Side-chain swaps in a nanobody against a peptidoglycan binding-like domain

The target is a peptidoglycan binding-like domain-containing protein from Nostocales, and the sequence here may be just one domain of it. The site spans a helix face and a neighbouring loop, and the binder is a 126-residue nanobody. All structures and binding outcomes here are computed predictions, and none comes from an experiment.

Target sequence: MEPEVQASAVRELPSVKRGDTGSSVRLLQNILISLGYLERNLNTGNFLEQTDEAVRSFQADNGLRVDGIVGPRTWDVLGGLLWE

Starting nanobody: EVQLVESGGGLVQPGGSLRLSCAASGFTFDDYFMYWVRQAPGKGLEWVATIFKSGRRKYYVDSVKGRFTISRDNAKKSLYLQMNSLRAEDTAVYYCARGRRPGGPGEYYLEYLDYRGQGTLVTVSS

Predicted structure:
């Protein structure tokens, strides 16, 4: 097994969109809060209307497809802005 | 060199309207959050509004909500403030400003401004 294969490139985060729940959603929400796109109390783990609008605003600001879906490209930009 | 040049200020009666413009040059306009801030006579600088890079998200100080509208045209490298229902307390020099982080509810957004124009005077008086 080659853990080094992607020790630096962990498995890609799952794509998340409106209606999804869980830890990936909460991670997204914490990043959006730190970047100023989402209110502090909305790190709920539930991808609802306010998270969807925050994602779309982030996508528009960064030249991404504005579809409200956090896929690999959106994750990459989020990670790069945070500390990647 | 970075330039932000405000225009559209003037004398207006209470209840009137003005539209401020800000022409930007010398930087990649789309990469910046843009702001309107103002300074009333004898007072400190007050944040008025923020608009995000794409124009999709906007924040306003409570005292102007419902009366002022911030907008931007990235193709023309321009920022605007439509001011309706003006009041005497809106009298101030209005400044166009840029920053690399969004301003939102709270007082700390003035620390995020890295360039500010020379201002345009708005006087609201009978």
């Amino acid at each position: 097994m080659e853990p080094e294969v992607q020790a630096s490139a962990v498995r890609e985060l799952p794509s998340v969109k409106r209606g999804d729940t869980g830890s990936s959603v909460r991670l997204l929400q914490n990043i959006l809060i730190s970047l100023g796109y989402l209110e502090r109390n909305l790190n709920t783990g539930n991808f609802l209307e306010q998270t969807d609008e925050a994602v779309r605003s982030f996508q528009a600001d960064n030249g991404l497809r504005v579809d409200g879906i956090v896929g690999p490209r959106t994750w990459d930009v989020l990670g790069g802005l945070l500390w990647e | 060199e970075v330039q932000l040049v405000e225009s559209g200020g003037g004398l207006v009666q209470p209840g009137g309207s003005l539209r401020l413009s800000c022409a930007a040059s010398g930087f990649t306009f789309d990469d910046y959050f843009m702001y309107w801030v103002r300074q009333a006579p004898g007072k400190g600088l007050e944040w008025v509004a923020t608009i995000f890079k794409s124009g999709r998200r906007k924040y306003y100080v409570d005292s102007v909500k419902g009366r002022f509208t911030i907008s931007r045209d990235n193709a023309k490298k321009s920022l605007y403030l439509q001011m309706n229902s003006l009041r005497a307390e809106d009298t101030a020099v209005y400044y166009c400003a840029r920053g690399r982080r969004p301003g939102g509810p709270g007082e700390y957004y003035l620390e995020y401004l890295d360039y500010r124009g020379q201002g345009t005077l708005v006087t609201v008086s009978s």

Numbering runs sequentially along each chain, not by an antibody scheme. The starting contacts come mostly from the binder's CDR2 loop, where K53, S54 and R56 meet the target helix between E53 and D61, while F52, R57 and Y59 meet the target loop at G36 and Y37. In CDR3, P102 also rests on target G36. Each variant is compared with the parent sequence, meaning the best design so far, and swaps always refer to binder residues.

The variant with K53H, Y59S and P102I is predicted to be strongly affinity-reducing. In the parent, K53 lies against target D61 and hydrogen-bonds to it through its own backbone, Y59 bonds to the backbone of target G36, and P102 rests on that same glycine. The variant has no reliable placement on the target, and the loss cannot be assigned to any one swap. The starting sequence remains the parent.

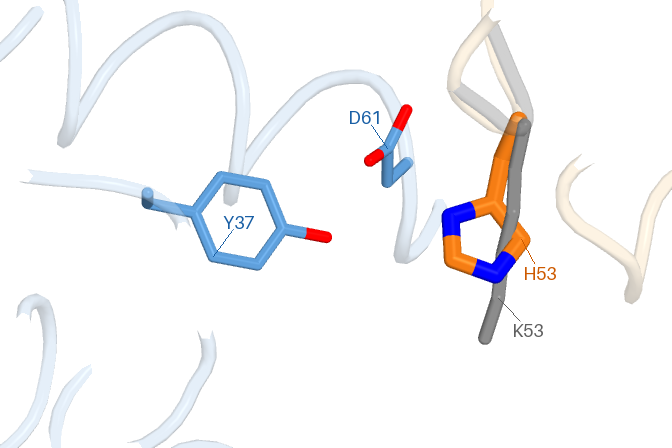
K53H laid onto the parent's pose, with the old side chain in gray, the new one in orange and target Y37 and D61 in blue. Only one of the repeated predictions is pictured each time, with dashes for its possible hydrogen bonds; the description keeps to bonds found in a majority of the models.

Consider S54L, which is predicted to hurt binding badly. S54 in CDR2 fits against target A60 and D61, hydrogen-bonding to D61 through both backbone and hydroxyl. With leucine, no dependable complex emerges. The likely reason is that leucine removes the hydroxyl and adds bulk where the chains come close, and the swap is dropped.

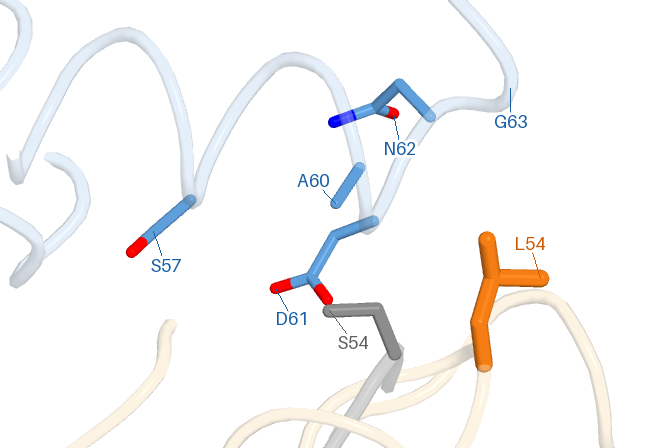
S54L beside target S57, A60, D61, N62 and G63.

On this prediction, R57S would leave binding about the same. Arginine's hydrogen bond to the backbone of target Y37 gives way to one between the new serine and target S57. In CDR3, R101 also gains a bond to the backbone of target S34. These gains may offset the loss, and the parent keeps R57.

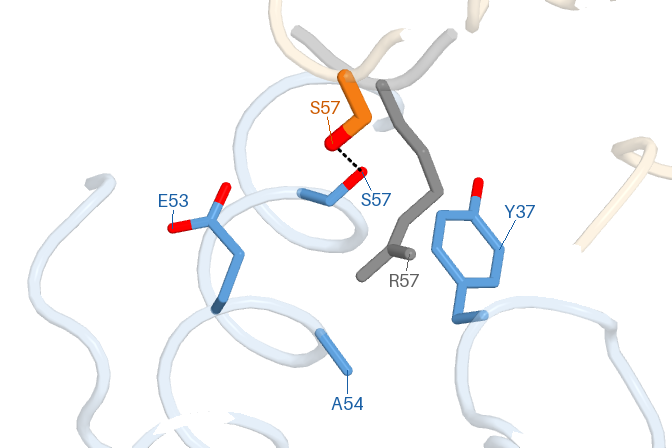
R57S with target Y37, E53, A54 and S57.

In this model, F33M appears to leave the nanobody worse at binding. F33 in CDR1 only grazes target Y37 and D61, yet the methionine variant cannot be placed with confidence. Such light contacts do not explain the result, though the ring may help support the neighbouring loops. F33 stays.

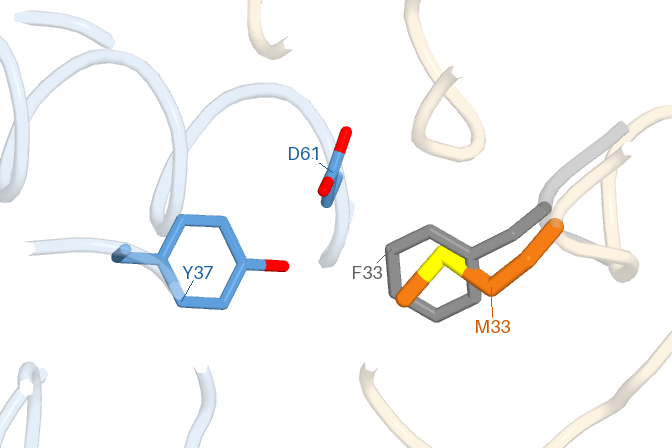
F33M near target Y37 and D61.

For S54K, the upshot is much worse predicted binding. The serine's hydroxyl bond to target D61 is no longer possible, and no convincing bound arrangement appears. Lysine could in principle pair with that aspartate, so the result suggests that a close fit matters more here than opposite charge. The parent is unchanged.

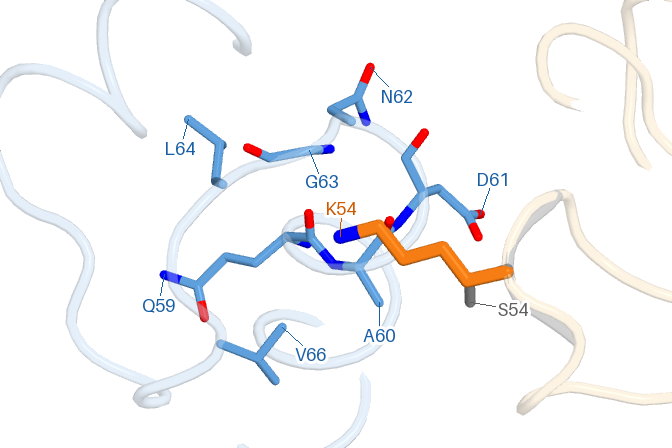
S54K laid onto the parent's pose, among target residues including A60, D61 and N62.

The combination of F33V, S54M and R57K classifies as strongly affinity-reducing in the prediction. It removes the ring near target Y37, the hydroxyl bonded to target D61 and the guanidinium group of the arginine that reaches the target loop. The new contacts are uncertain. Earlier results make S54M a suspect, but nothing isolates it, and none of these swaps is kept.

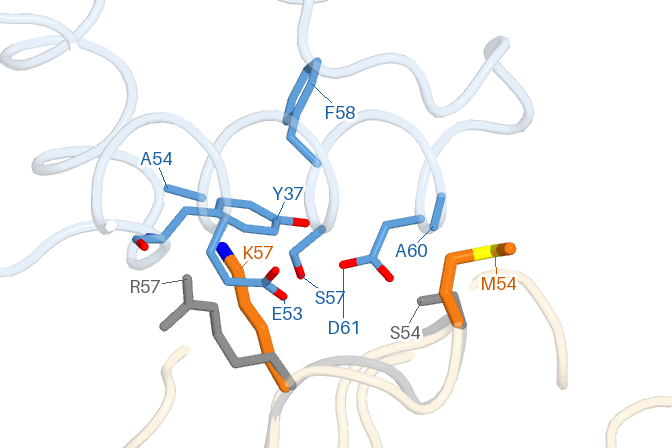
R57K and S54M laid onto the parent's pose, near target Y37, S57, A60 and D61.

Take K53R, which is expected to hurt binding severely. The parent's lysine sits against target D61 with a backbone hydrogen bond to it, whereas the variant finds no settled position. Both side chains are positive, so charge alone seems insufficient, and arginine's broader tip may fit poorly. K53 is retained.

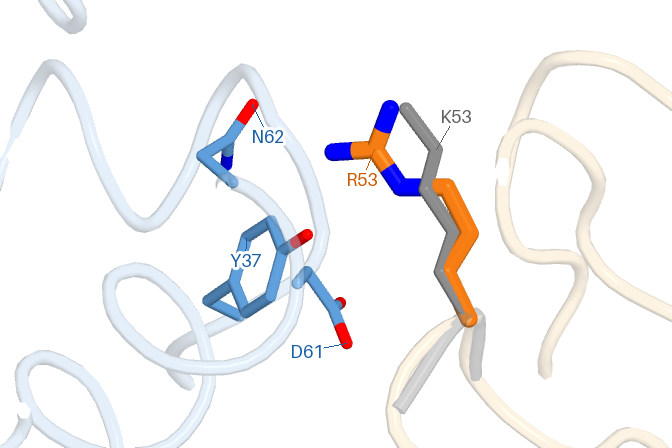
K53R laid onto the parent's pose, with target Y37, D61 and N62.

By this prediction, Y59M would make binding stronger. At the end of CDR2, tyrosine's hydrogen bond to the backbone of target G36 disappears, and methionine makes no lasting contact of its own. Binder R57, however, now bonds to that backbone as well as to the backbone of target Y37. Removing the ring may let the arginine settle against the loop, which would make the benefit indirect. Y59M enters the parent sequence.

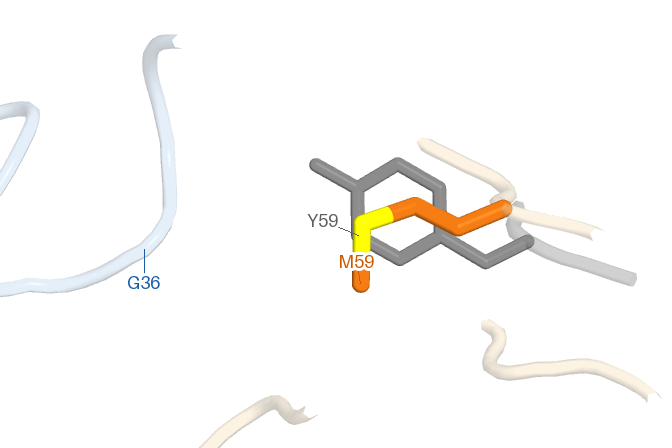
Y59M beside target G36.

As modelled, S54F appears to leave the nanobody far worse at binding. Serine's close, hydrogen-bonded fit at target A60 and D61 is replaced by an uncertain placement. A phenyl ring cannot stand in for the hydroxyl and is probably too large for the space, so the swap is discarded.

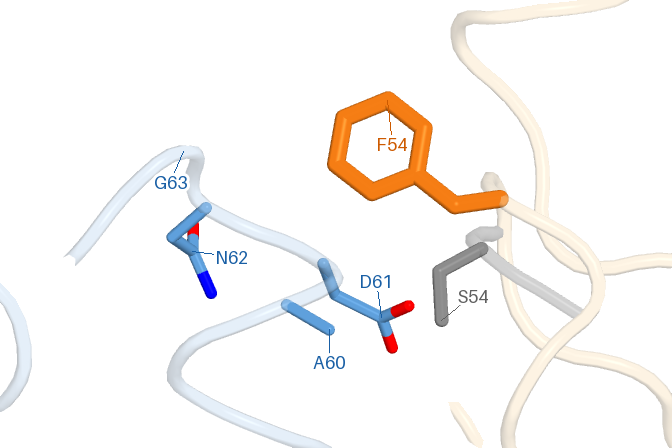
S54F with target A60, D61, N62 and G63.

The verdict on F33Y, R56T and L113I together is much weaker predicted binding. In the parent, F33 brushes the target, L113 in CDR3 has no persistent contact, and binder R56 forms a salt bridge with target E53. The variant gives no trustworthy complex. Losing the salt bridge is a plausible cause, though the other swaps may contribute, and all are set aside.

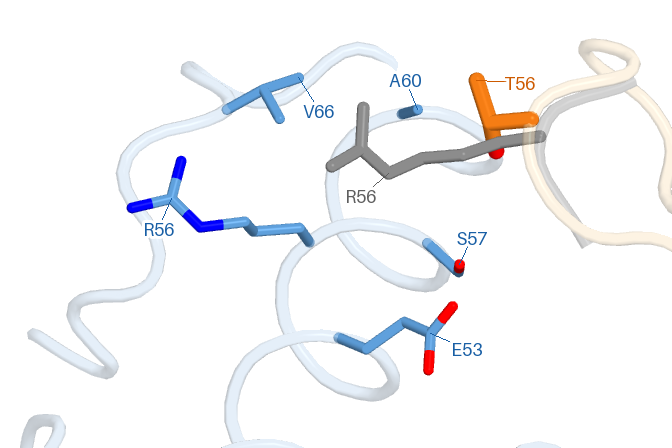
R56T facing target E53, R56, S57, A60 and V66.

The single swap R56N is computed to be strongly affinity-reducing. Besides pairing with target E53, the binder's arginine lies along target R56 and S57, despite the like charge nearby. Asparagine is shorter and neutral, and with it the docking becomes unreliable. Reach and positive charge together probably outweigh any repulsion between the arginines, and the parent keeps R56.

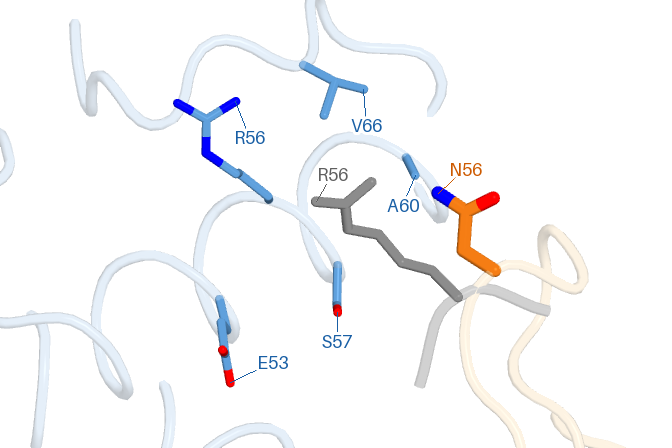
R56N alongside target E53, R56, S57, A60 and V66.

Turning to K53Y, the prediction is that it greatly harms binding. No clear bound position remains to replace lysine's contacts with target D61. Tyrosine lacks the charge and, like arginine, ends in a wide, flat group, which suggests that this position suits a slender, flexible chain. The swap is not carried forward.

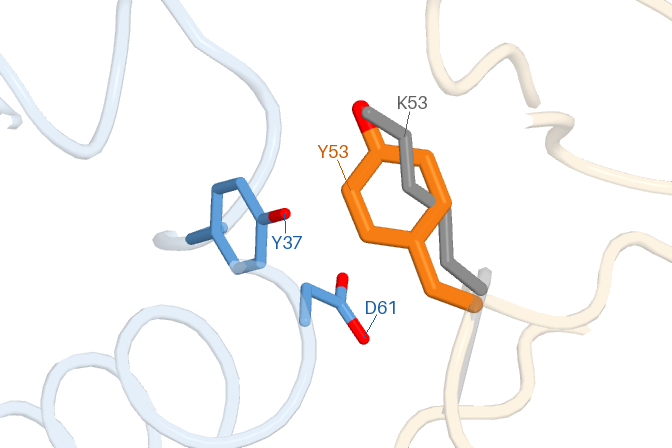
K53Y laid onto the parent's pose, near target Y37 and D61.

On this prediction, F52I would make binding far weaker. In the current parent, the F52 ring covers target G36 and Y37, while the variant's placement is unresolved. Isoleucine is also hydrophobic, so shape is the likelier issue: a flat ring can lie against a glycine and a tyrosine more broadly than a branched chain can. F52 stays.

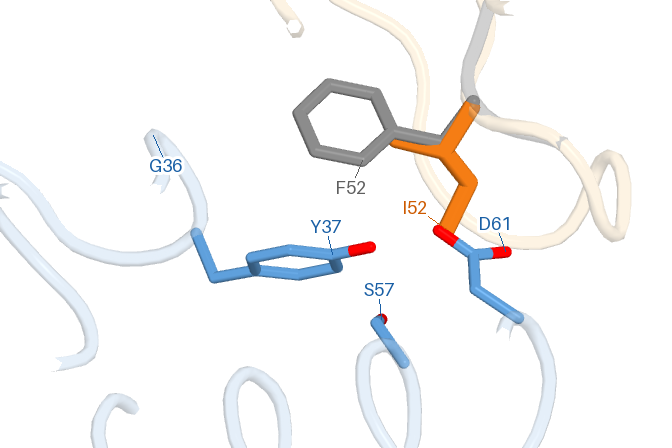
F52I laid onto the parent's pose, with target G36, Y37, S57 and D61.

In this model, R57I appears to make the nanobody a much poorer binder. By now R57 bonds to the backbone of target G36 and Y37, leans on Y37 and forms a salt bridge with target E39. Isoleucine's side chain can make none of the polar contacts, and no firm pose results. Serine may have been tolerated because it could still hydrogen-bond, or because Y59 still held the loop in that parent. R57 remains.

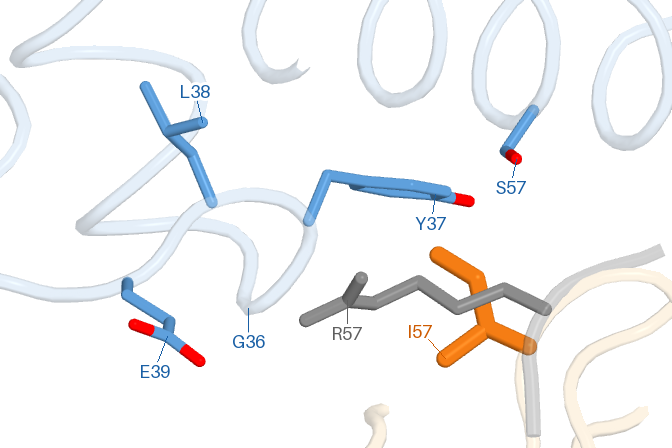
R57I beside target G36, Y37, L38, E39 and S57.

With R56H, the picture is one of weaker predicted binding. Histidine only skims target A60, giving up the salt bridge to target E53 and the packing along the helix. Binder F52 also loses its contact with target G36, and binder R57 loses its bond to G36 and its packing on target Y37. The arginine at 56 therefore seems to help seat the rest of CDR2, and it is kept.

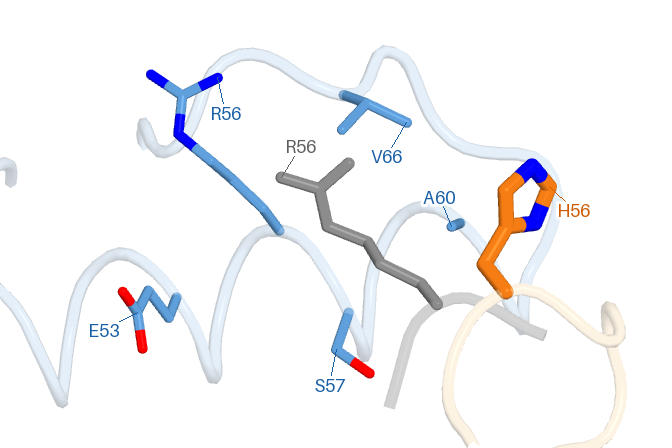
R56H with target E53, R56, S57, A60 and V66.

The predicted classification for S54H is strongly affinity-reducing. Serine's contacts with target A60 and D61 give way to a complex too uncertain to read. Histidine can form hydrogen bonds, so polarity alone appears not to suffice, and greater size is what all the replacements tried here share. The parent keeps S54.

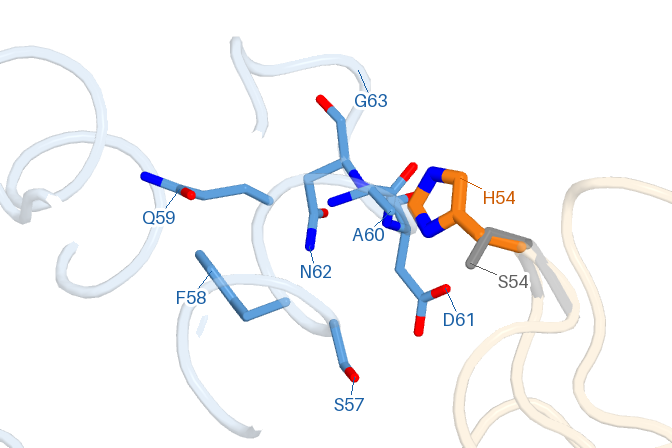
S54H laid onto the parent's pose, along the target stretch from S57 to G63.

Now consider G104P, P105D and Y108N, which together are predicted to help binding. None of these CDR3 positions has a sustained target contact in the parent. Afterward, D105 lies against target R40 and forms a salt bridge with it, P104 lightly touches target S34, and N108 still makes no steady contact. The new charge pair is the most visible explanation, and proline may stiffen the loop, but no swap is tested alone. All three join the parent sequence.

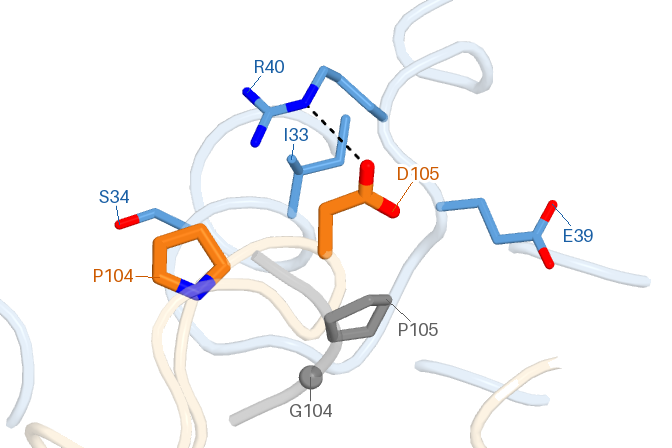
P105D and G104P, with the old binder laid onto the new pose, near target I33, S34, E39 and R40.

By this prediction, R57P, P104G and D105P together would make binding far weaker. Reverting positions 104 and 105 removes the proline near target S34 and the acid paired with target R40. Proline at 57 cannot donate arginine's hydrogen bonds to target G36 and Y37, and it may distort CDR2. No credible pose is found, the effects cannot be separated, and the parent stands.

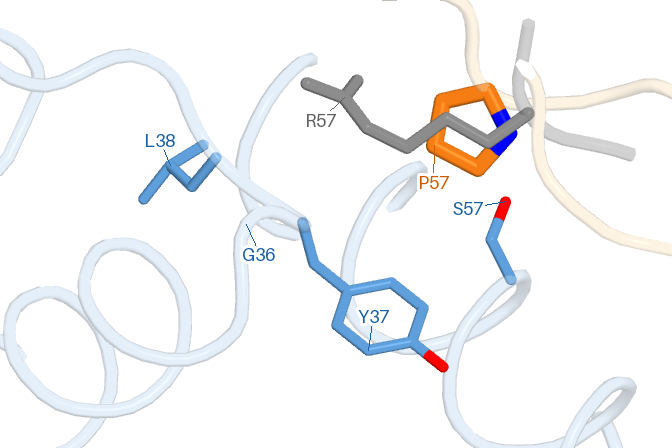
R57P beside target G36, Y37, L38 and S57.

In this model, P102S appears to leave the nanobody better at binding. The position itself stays peripheral, with proline grazing target L35 and G36 and serine grazing target S34 and L35. Further along CDR3, P104 now rests on target I33, and D105 adds hydrogen bonds with target R40 that involve the backbone of each residue. Releasing proline's constraint may let the loop fit more closely. P102S is kept.

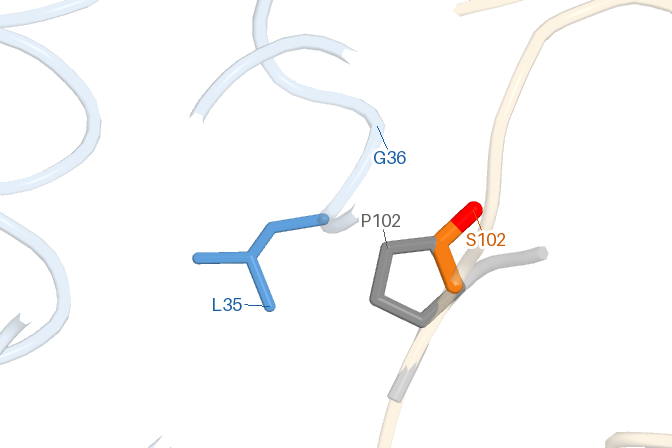
P102S near target L35 and G36.

The best design overall carries Y59M, P102S, G104P, P105D and Y108N. It is predicted to bind far better than the starting nanobody, although confidence in its modelled interface is only moderate.

Final sequence: EVQLVESGGGLVQPGGSLRLSCAASGFTFDDYFMYWVRQAPGKGLEWVATIFKSGRRKMYVDSVKGRFTISRDNAKKSLYLQMNSLRAEDTAVYYCARGRRSGPDGENYLEYLDYRGQGTLVTVSS

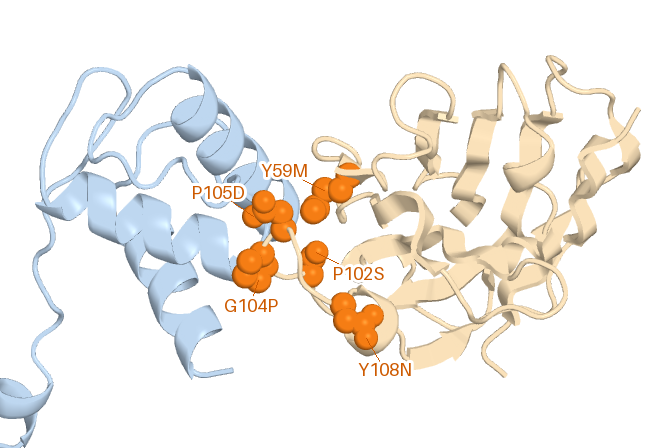
The whole final complex, with the target in pale blue, the binder in pale orange and the side chains that differ from the start as orange spheres.

Against this target, the predictions favor a CDR2 that holds both the helix and the adjacent loop. On the helix side, that means a small hydrogen-bonding serine at 54 against target A60 and D61, a slender lysine at 53 against D61, and a long, positive arginine at 56 reaching target E53. On the loop side, it means a flat ring at 52 over target G36 and Y37, and a hydrogen-bond donor at 57. Arginine there engages more of the target backbone when position 59 is methionine.

The predictions also favor extending the interface through CDR3, with an aspartate at 105 for target R40, a proline at 104 against target I33 and S34, and a more flexible serine at 102. The swaps at 104 and 105 are supported only as a group with Y108N, whose own contribution is unknown. The changes they disfavor are added bulk at 54, wide side chains at 53, shorter or neutral ones at 56, isoleucine at 52 or 57, and replacement of binder F33, even though it hardly meets the target.